Supplementary Note: Mutations in a nanobody directed at a bacterial HEPN domain-containing protein

The target is a bacterial HEPN domain-containing protein, and the sequence used may be one domain of it.

Target sequence: MNGSERDPLDPPLWLDDAEEDLRAALLFQERKDFAPRHACWYALQSAEKWLKGLTVLDQRTHQRTHNLRDLLPESADLSVSGADLDHLTAVGVAGRYPDAGSPPTFEDARRAVGLAGTIYDLVAAEFERRGAIN

Starting nanobody, the first incumbent: QVQLQESGGGLVQAGGSLRLSCAASGSISGYFLWTWYRQAPGKQREWVATMFRSGSTTYASSVEGRFTLSRDNAKNTVYLQMNSLKPEDTAVYYCNLQQSGTQYWGQGTQVTVSS

In silico complex, binder last:
């Protein structure tokens, strides 16, 4: 029994971690005393983990990437545009280093958190449809 | 299609309490986020609180400790209990439900806190 060990090939564990990241993104989003890049980063992290959880469910593997379009599995019709995924990827990584281009705005953060919430809803519904969570 | 109806707003003195309700009807799948937002006159809409499908809740720092989300799944209704109200809480409160990638909004309920 592996009750005390975290198995990266256990798809529901990715969903738990992704929810924690979305909670962080929401908290950073409302804090005007923090730069918007923090909310964007956690929104990206959340979306990444939601999609990795679905990829692990399908293929029993996962990739180390922040590129959301690369994580979108062909087997799932998540009704999310590639352009939205590209945008979230871009704003999530944009503020990681001081030599990046323009830092994310508060509007970027609101959009990023909104999209992460959309991905949360779609992936959770897909997991439940497949019987992978209750 | 999902329709949302907020209720429970009104006029209350500072230090008082109100409970807002948001009832959902229509095609409810059970896989969604419930969020309350508020908007004061002349200000941008701000996030207040979110409930996840898991039942976990997260609150804006300005309301944490004073506001509490709860839900009744049988009635597809979420409640926002607002205690220790301040004049700064005066706003139109909007319920948002996100389901299957689509956001649904109520028409809002006015909360006015007098000093």
């Amino acid at each position: 029994m592996n009750g005390s060990e975290r198995d990266p090939l256990d798809p529901p564990l990715w969903l738990d971690d992704a929810e924690e990241d979305l909670r962080a993104a929401l908290l950073f989003q409302e804090r005007k005393d923090f730069a918007p890049r923090h909310a964007c980063w956690y929104a990206l992290q959340s979306a990444e983990k939601w999609l990795k959880g679905l990829t692990v469910l399908d293929q029993r593997t996962h990739q180390r990437t922040h590129n959301l379009r690369d994580l979108l599995p062909e087997s799932a019709d998540l009704s999310v545009s590639g352009a939205d995924l590209d945008h979230l990827t871009a704003v999530g990584v944009a503020g990681r280093y001081p030599d990046a281009g323009s830092p994310p705005t508060f509007e970027d953060a609101r959009r990023a958190v909104g999209l992460a919430g959309t991905i949360y809803d779609l992936v959770a519904a897909e997991f439940e449809r497949r019987g992978a969570i209750n | 299609q999902v329709q949302l109806q907020e209720s429970g707003g009104g006029l209350v003195q500072a230090g008082g309490s109100l409970r807002l309700s948001c009832a959902a009807s229509g095609s409810i799948s059970g896989y969604f986020l419930w969020t309350w937002y508020r908007q004061a006159p002349g200000k941008q809409r701000e996030w207040v609180a979110t409930m996840f499908r898991s039942g976990s809740t997260t609150y804006a720092s300005s309301v944490e400790g004073r506001f509490t989300l709860s839900r009744d799944n049988a009635k597809n209704t979420v409640y926002l209990q607002m205690n220790s109200l301040k004049p700064e809480d005066t706003a139109v409160y909007y319920c948002n439900l996100q389901q299957s990638g689509t956001q649904y909004w109520g028409q809002g309920t006015q909360v006015t806190v007098s000093s």

Residues are numbered sequentially along each chain as shown. All structures and binding effects described here are computed predictions; none has been measured in the laboratory.

The first variant combines Phe52Asn in CDR2 with Gln99His in CDR3, and it is predicted to bind far worse than the starting design, which remains the incumbent. In the incumbent, Phe52 lies against target residues Glu19, Leu22, Arg23, Leu26 and Tyr120, while Gln99 only grazes Asp121. The model finds no reliable placement for the variant. Small, polar Asn probably cannot replace the hydrophobic cover of Phe, though the pairing leaves the share of each mutation open.

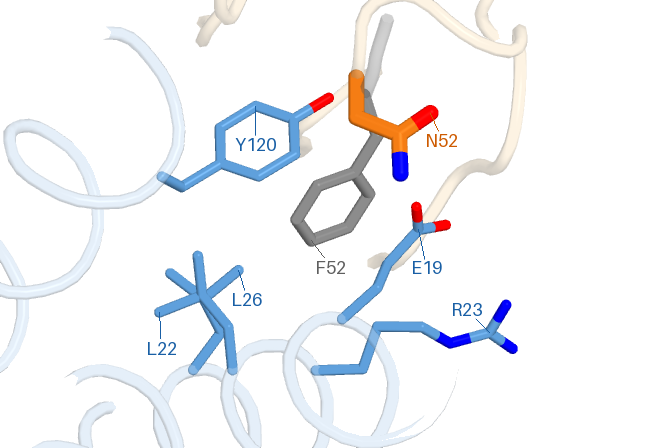
Phe52Asn laid onto the earlier design's pose, with the old side chain in gray, the new one in orange and target residues Glu19, Leu22, Arg23, Leu26 and Tyr120 in blue. Only one of the repeated predictions is pictured each time, with dashes for its possible hydrogen bonds; the text follows the consensus of the predictions, so the two can differ.

Phe52Val and Ser54Glu, both in CDR2, together send computed binding down sharply, and the incumbent stays. Ser54 hydrogen-bonds to target Glu19 in the incumbent, beside the broad Phe52 contact. Neither new residue is placed with confidence. A likely factor is charge, since Glu54 would bring a second negative group towards Glu19; Val52 is also smaller than Phe and lacks its ring.

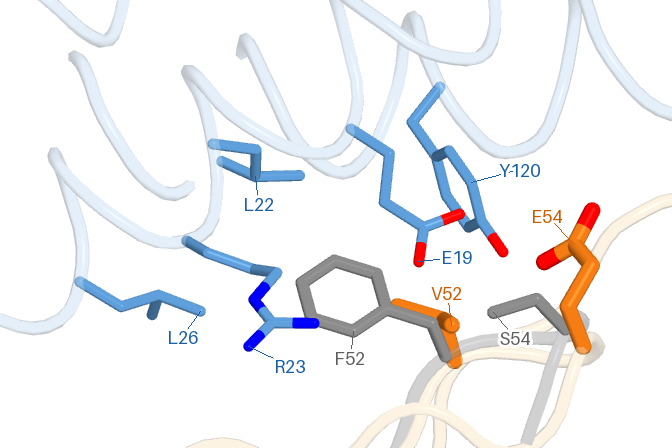
Phe52Val and Ser54Glu laid onto the earlier design's pose, near target residues Glu19, Leu22, Arg23, Leu26 and Tyr120.

With Ser56Thr and Thr58Ile, again in CDR2, the variant is much inferior by the score and is not carried forward. Ser56 hydrogen-bonds to target Glu19 in the incumbent, and Thr58 rests on Leu27. Both replacements are modest in size and Thr56 keeps a hydroxyl, yet the predicted complex is no longer dependable. The contacts do not explain so large a drop.

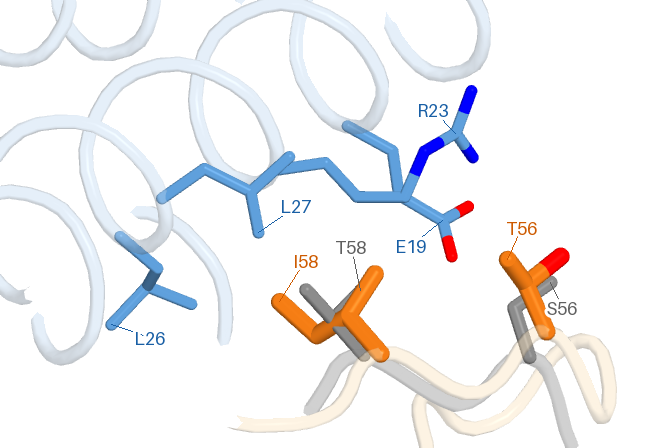
Thr58Ile and Ser56Thr near target residues Glu19, Arg23, Leu26 and Leu27.

Tyr31Asp in CDR1 and Arg53Glu in CDR2 are together predicted to weaken binding severely, leaving the incumbent in place. Tyr31 touches target Ala125 and Glu128 and hydrogen-bonds to Glu128. Arg53 forms a salt bridge with Glu128, a backbone hydrogen bond to Tyr120 and a side-chain hydrogen bond to the backbone of Asn134. The variant has no trustworthy pose, plausibly because two new acids face the acidic Glu128.

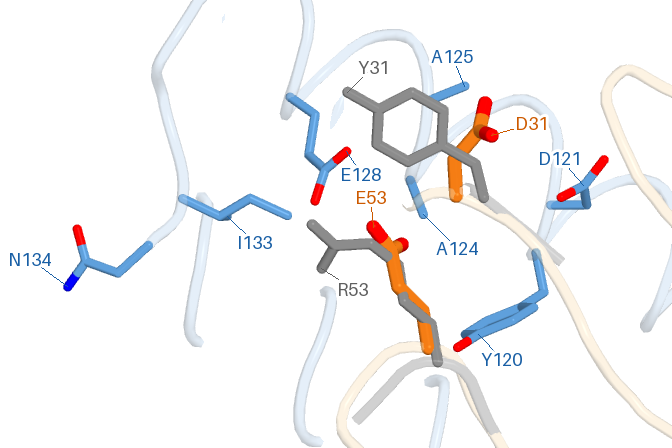
Tyr31Asp and Arg53Glu near target residues Tyr120, Asp121, Ala124, Ala125, Glu128, Ile133 and Asn134.

Tyr31His with Phe52Glu is predicted to bind far worse, so the starting design is still the incumbent. The mutations alter the Tyr31 contacts with target Ala125 and Glu128 and the Phe52 contacts around Leu22 and Leu26. No clear placement emerges for either new side chain. A charged Glu is probably a poor substitute for an aromatic ring among leucines, but the effect of His31 cannot be separated.

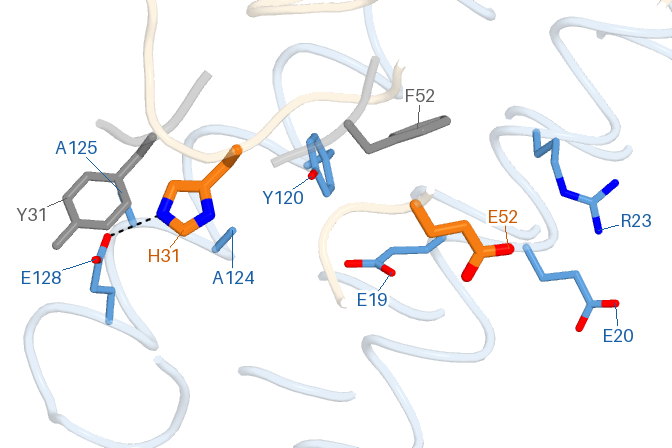
Tyr31His and Phe52Glu near target residues Glu19, Glu20, Arg23, Tyr120, Ala124, Ala125 and Glu128.

Ser56Asp in CDR2 plus Gly101Phe in CDR3 makes a variant far inferior by the score, and it is set aside. Ser56 hydrogen-bonds to target Glu19, and the backbone of Gly101 hydrogen-bonds to Asp121. The model commits to neither contact in the variant. Phe is much larger than Gly and may crowd this spot, while Asp56 adds negative charge near Glu19; the two effects remain entangled.

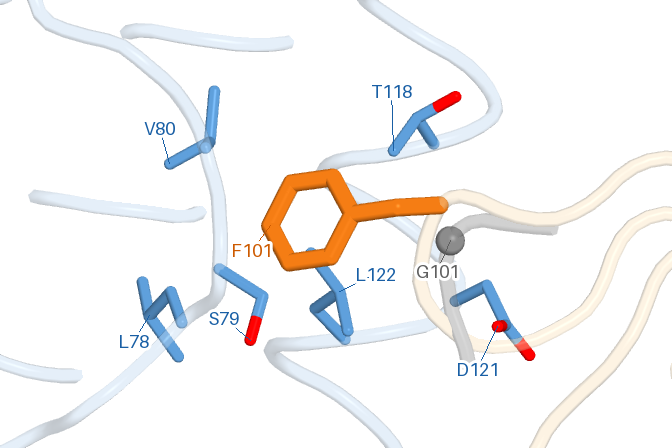
Gly101Phe laid onto the earlier design's pose, near target residues Leu78, Ser79, Val80, Thr118, Asp121 and Leu122.

Tyr31Ser and Thr58Asp leave computed binding essentially unchanged, and the incumbent is kept. Ser31 gives up the contact with target Ala125 but still hydrogen-bonds to Glu128 and adds contacts with Ala124. Asp58 keeps Leu27 and gains a salt bridge with Arg23. Elsewhere, Ser61 loses its backbone hydrogen bond to Glu30, and Leu33 no longer touches Gly117. These gains and losses plausibly offset one another.

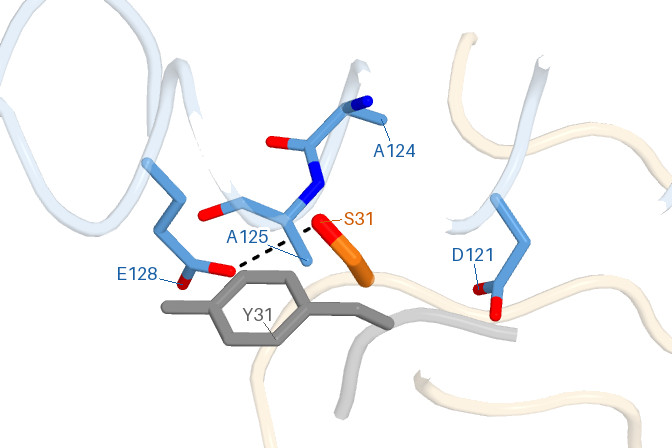
Tyr31Ser near target residues Asp121, Ala124, Ala125 and Glu128.

Ser54Leu and Ser56Leu are jointly predicted to weaken binding by a wide margin, and the starting design stays ahead. Both serines hydrogen-bond to target Glu19 in the incumbent. Leu side chains cannot make such bonds, which probably contributes to the loss of any convincing pose, although the double mutation does not show which serine matters more.

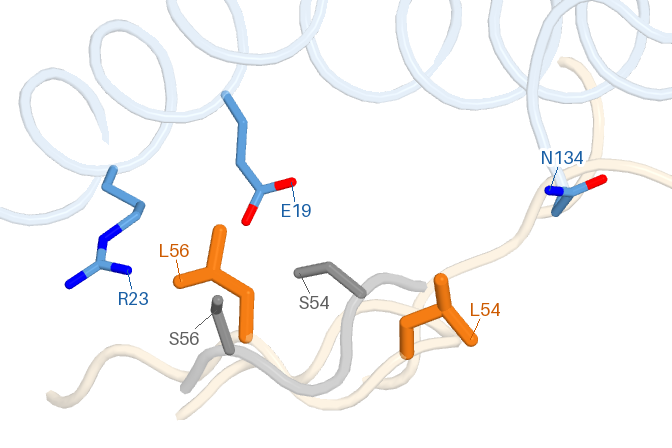
Ser56Leu and Ser54Leu laid onto the earlier design's pose, near target residues Glu19, Arg23 and Asn134.

Tyr31Val, Arg53Lys and Gly101Glu together produce a variant predicted to bind far worse, and the incumbent does not change. Val31 cannot reproduce the side-chain hydrogen bond of Tyr31 to target Glu128. Lys53 retains the positive charge of Arg53, but Glu101 puts an acid near Asp121, where repulsion is likely. With no reliable pose, the damage cannot be assigned to one position.

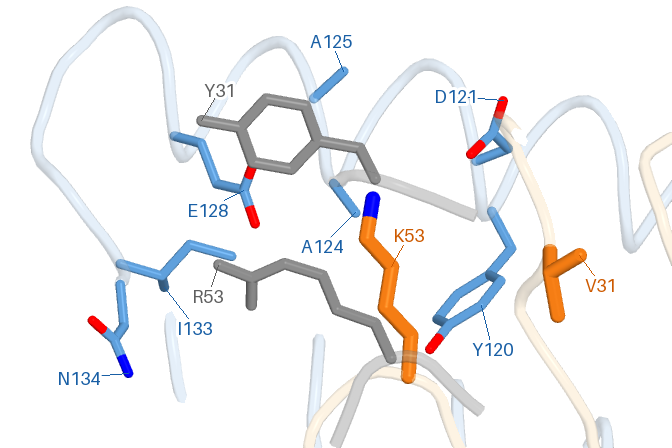
Arg53Lys and Tyr31Val near target residues Tyr120, Asp121, Ala124, Ala125, Glu128, Ile133 and Asn134.

Thr57Ala in CDR2 and Ser100Leu in CDR3 are together predicted to bind better, and this variant becomes the incumbent. Thr57 had only a marginal contact with target Arg23, and Ala57 has no steady one. Residue 100 keeps its backbone hydrogen bond to Asp121 after the change to Leu. The listed contacts therefore do not account for the gain, nor do they divide it between the mutations.

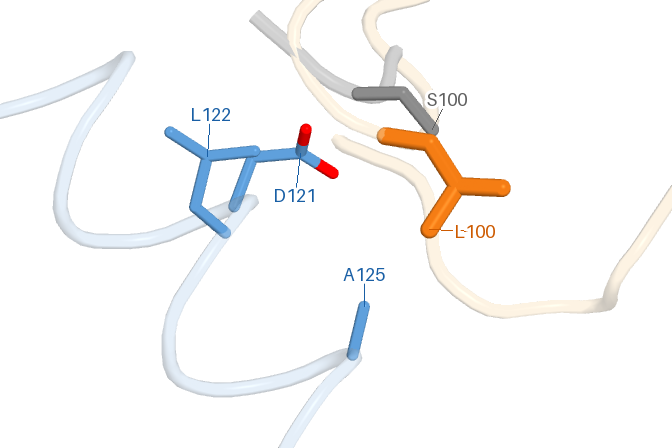
Ser100Leu near target residues Asp121, Leu122 and Ala125.

Built on that design, Thr50Leu and Ser56Asp in CDR2 drive computed binding far down, and the variant is dropped. In the new incumbent, Thr50 lightly touches target Leu26 and Ser56 hydrogen-bonds to Arg23. Neither replacement is confidently placed. Asp56 could in principle attract Arg23, so charge alone gives no simple account of the result.

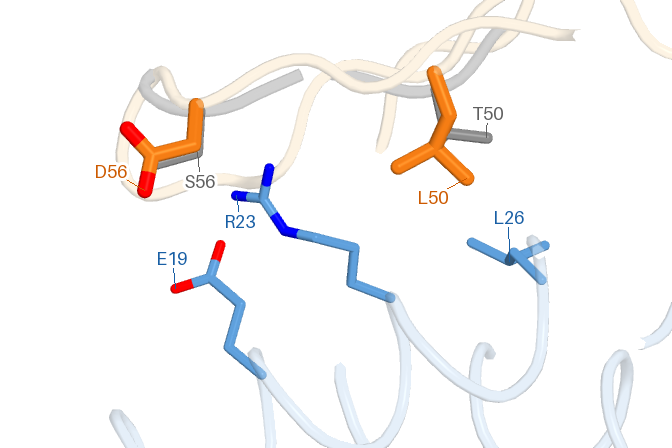
Ser56Asp and Thr50Leu near target residues Glu19, Arg23 and Leu26.

Tyr31Phe, Ser54Ala and Leu100Ile make a variant far inferior by the score, so the incumbent holds. Here the predicted binding pose itself changes. Phe31 moves from Ala125 and Glu128 to target residues Gly114, Gly117, Thr118 and Asp121; Ala54 meets Tyr120 instead of bonding to Glu19; and Ile100 touches Leu115 and Thr118 without the former bond to Asp121. Removing two hydroxyl groups may loosen the original arrangement, but the three mutations cannot be separated.

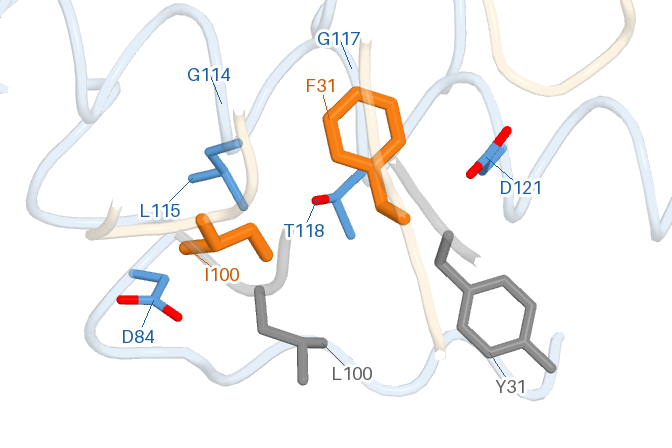
Tyr31Phe and Leu100Ile, with the old binder laid onto the new pose, near target residues Asp84, Gly114, Leu115, Gly117, Thr118 and Asp121.

Phe52Met with Arg53Lys is predicted to bind much worse, and the incumbent is retained. Phe52 covers target Glu19, Leu22, Arg23 and Tyr120, while Arg53 engages Tyr120, Glu128, Ile133 and Asn134. Met is hydrophobic and Lys is positively charged, yet no dependable pose results. Loss of the aromatic ring may contribute, since Met keeps the greasy character of Phe but not its flat face.

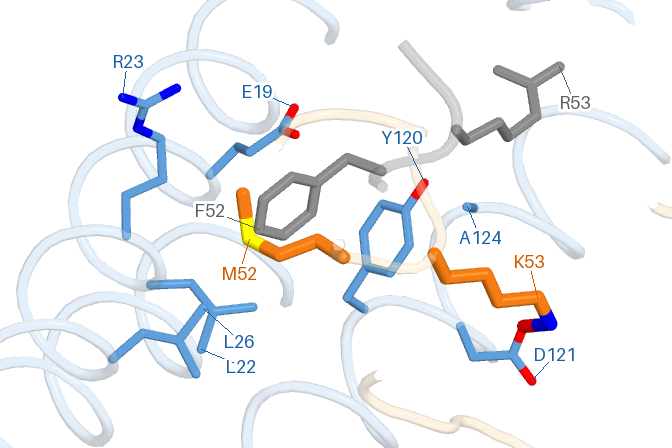
Phe52Met and Arg53Lys near target residues Glu19, Leu22, Arg23, Leu26, Tyr120, Asp121 and Ala124.

Tyr31Thr in CDR1 and Thr58Val in CDR2 are together predicted to strengthen binding, and the variant becomes the incumbent. Thr31 only skims target Asp121 and Glu128, far less than Tyr31 engaged. Val58 stays against Arg23 and exchanges Leu26 for Leu27. Ser56 gains a hydrogen bond to Glu19, and the backbone of Ala57 gains one to Arg23. These added bonds may outweigh what Tyr31 gave up, though neither mutation is tested alone.

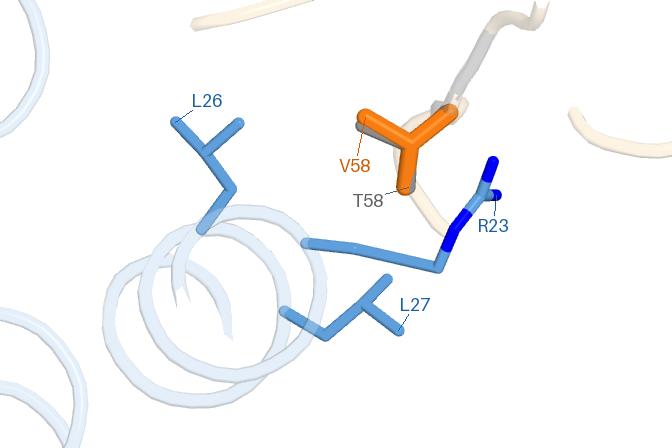
Thr58Val near target residues Arg23, Leu26 and Leu27.

Thr50Ile and Ser54Asn lower computed binding, this time plainly rather than drastically, and the incumbent stays. Ile50 still touches target Leu26, and Asn54 still hydrogen-bonds to Glu19. Trp47 gains a hydrogen bond to Gln29, but Leu33 loses Gly117, Val58 loses Arg23 and Gln98 loses its packing against Asp121. The larger side chains may disturb these neighbours.

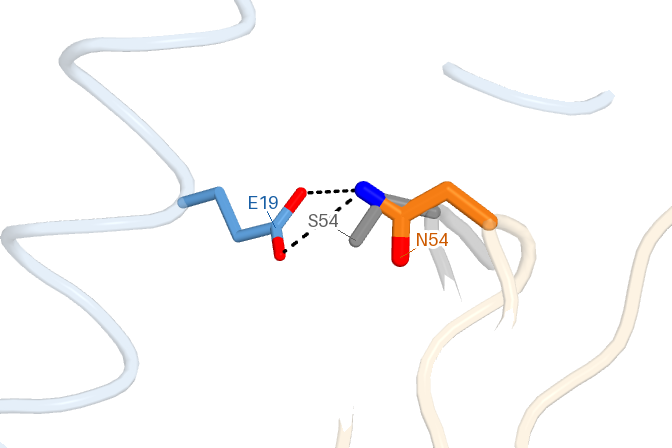
Ser54Asn near target residue Glu19.

Phe32Val in CDR1 and Leu100Met in CDR3 leave the predicted binding about level, so the incumbent is unchanged. Val32, like Phe32, has only slight contact with the target, and residue 100 keeps its backbone hydrogen bond to Asp121. The salt bridge from Arg53 to Glu128 disappears without a net penalty, an outcome the contacts do not explain.

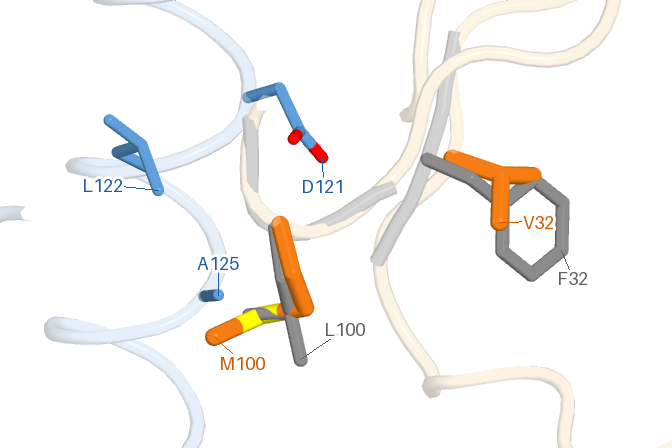
Leu100Met and Phe32Val near target residues Asp121, Leu122 and Ala125.

Gly30Leu in CDR1 and Ser54Ile in CDR2 are predicted to weaken binding greatly, and the variant is not adopted. Leu30 forms a backbone hydrogen bond to target Glu128, and Thr31 now touches that residue. Ile54 still lies on Glu19 but has no hydrogen bond to it, while Arg53 loses its salt bridge with Glu128 and Ser56 its bond to Arg23. The loss of polar contacts probably outweighs the gains.

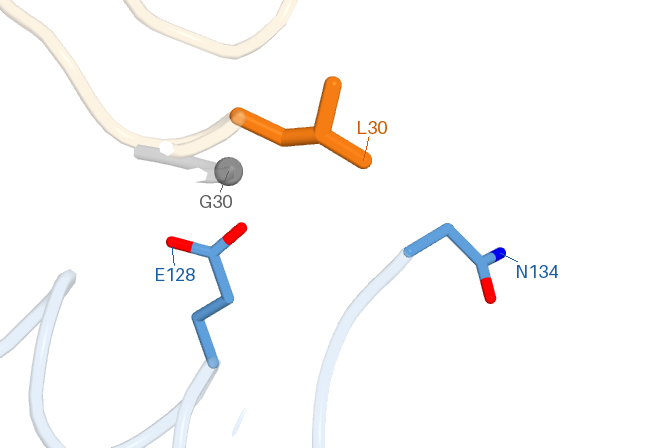
Gly30Leu, with the old binder laid onto the new pose, near target residues Glu128 and Asn134.

Phe32Ala, Arg53Phe and Ser54Thr are together predicted to bind better than the incumbent, and the variant replaces it. Ala32 has no steady target contact. Phe53 gives up the Glu128 salt bridge and Asn134 hydrogen bond, but covers Trp50, Tyr120, Ala124 and Ile133 while keeping its backbone bond to Tyr120. Thr54 retains the hydrogen bond to Glu19 and adds packing there. Extra aromatic and hydrophobic contact plausibly helps, but the triple mutation prevents firm credit.

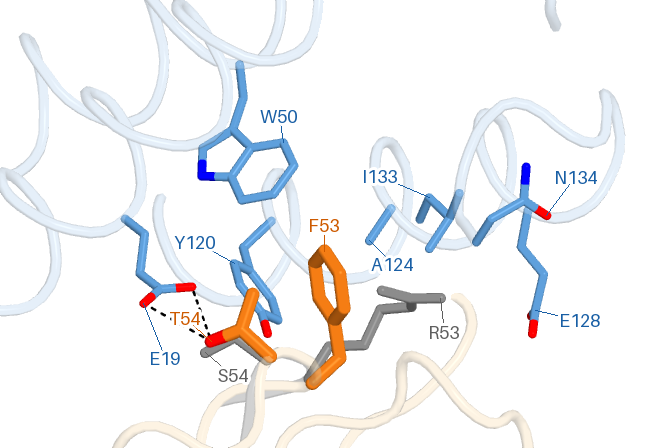
Arg53Phe and Ser54Thr near target residues Glu19, Trp50, Tyr120, Ala124, Glu128, Ile133 and Asn134.

This last variant is the overall best, predicted to bind far better than the starting design, with moderate confidence in its modelled interface.

Final sequence: QVQLQESGGGLVQAGGSLRLSCAASGSISGTALWTWYRQAPGKQREWVATMFFTGSAVYASSVEGRFTLSRDNAKNTVYLQMNSLKPEDTAVYYCNLQQLGTQYWGQGTQVTVSS

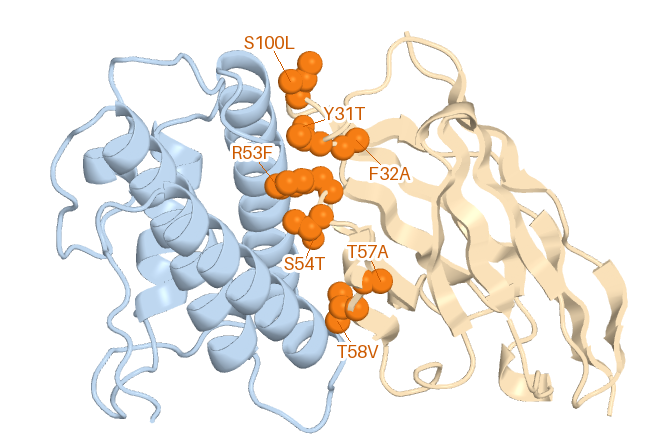
The whole final complex, with the target in pale blue, the binder in pale orange and the side chains that differ from the start shown as orange spheres.

For this target, the predictions favor a binder that pairs an aromatic CDR2 surface with small polar groups. Position 52 appears to need Phe over Glu19, Leu22, Arg23 and Tyr120: Asn, Val, Glu and Met all accompany severe losses, albeit always with another mutation. At position 53, Phe is favored in the final combination, beside Trp50, Tyr120, Ala124 and Ile133; Glu and Lys appear only in much weaker variants. Position 54 is best kept as a small hydroxyl residue, Ser or Thr, bonded to Glu19, because Glu, Leu, Ala, Asn and Ile all occur in weaker combinations. Ser is the safest choice at 56, where Thr, Asp and Leu fare badly in company. Position 58 accepts Val in a better design and Asp in a neutral one, while position 50 is best left as Thr. In CDR1, a large Tyr31 is not essential: Thr and Ser are tolerated, and Ala32 is compatible with the best design. In CDR3, Leu100 accompanies a gain and Met100 is neutral, while Gly101 should be preserved for its backbone bond to Asp121. The predictions advise against placing new acids near Glu19, Asp121 or Glu128, although Asp58 beside Arg23 shows that location matters. Since every variant combines mutations, these preferences remain provisional.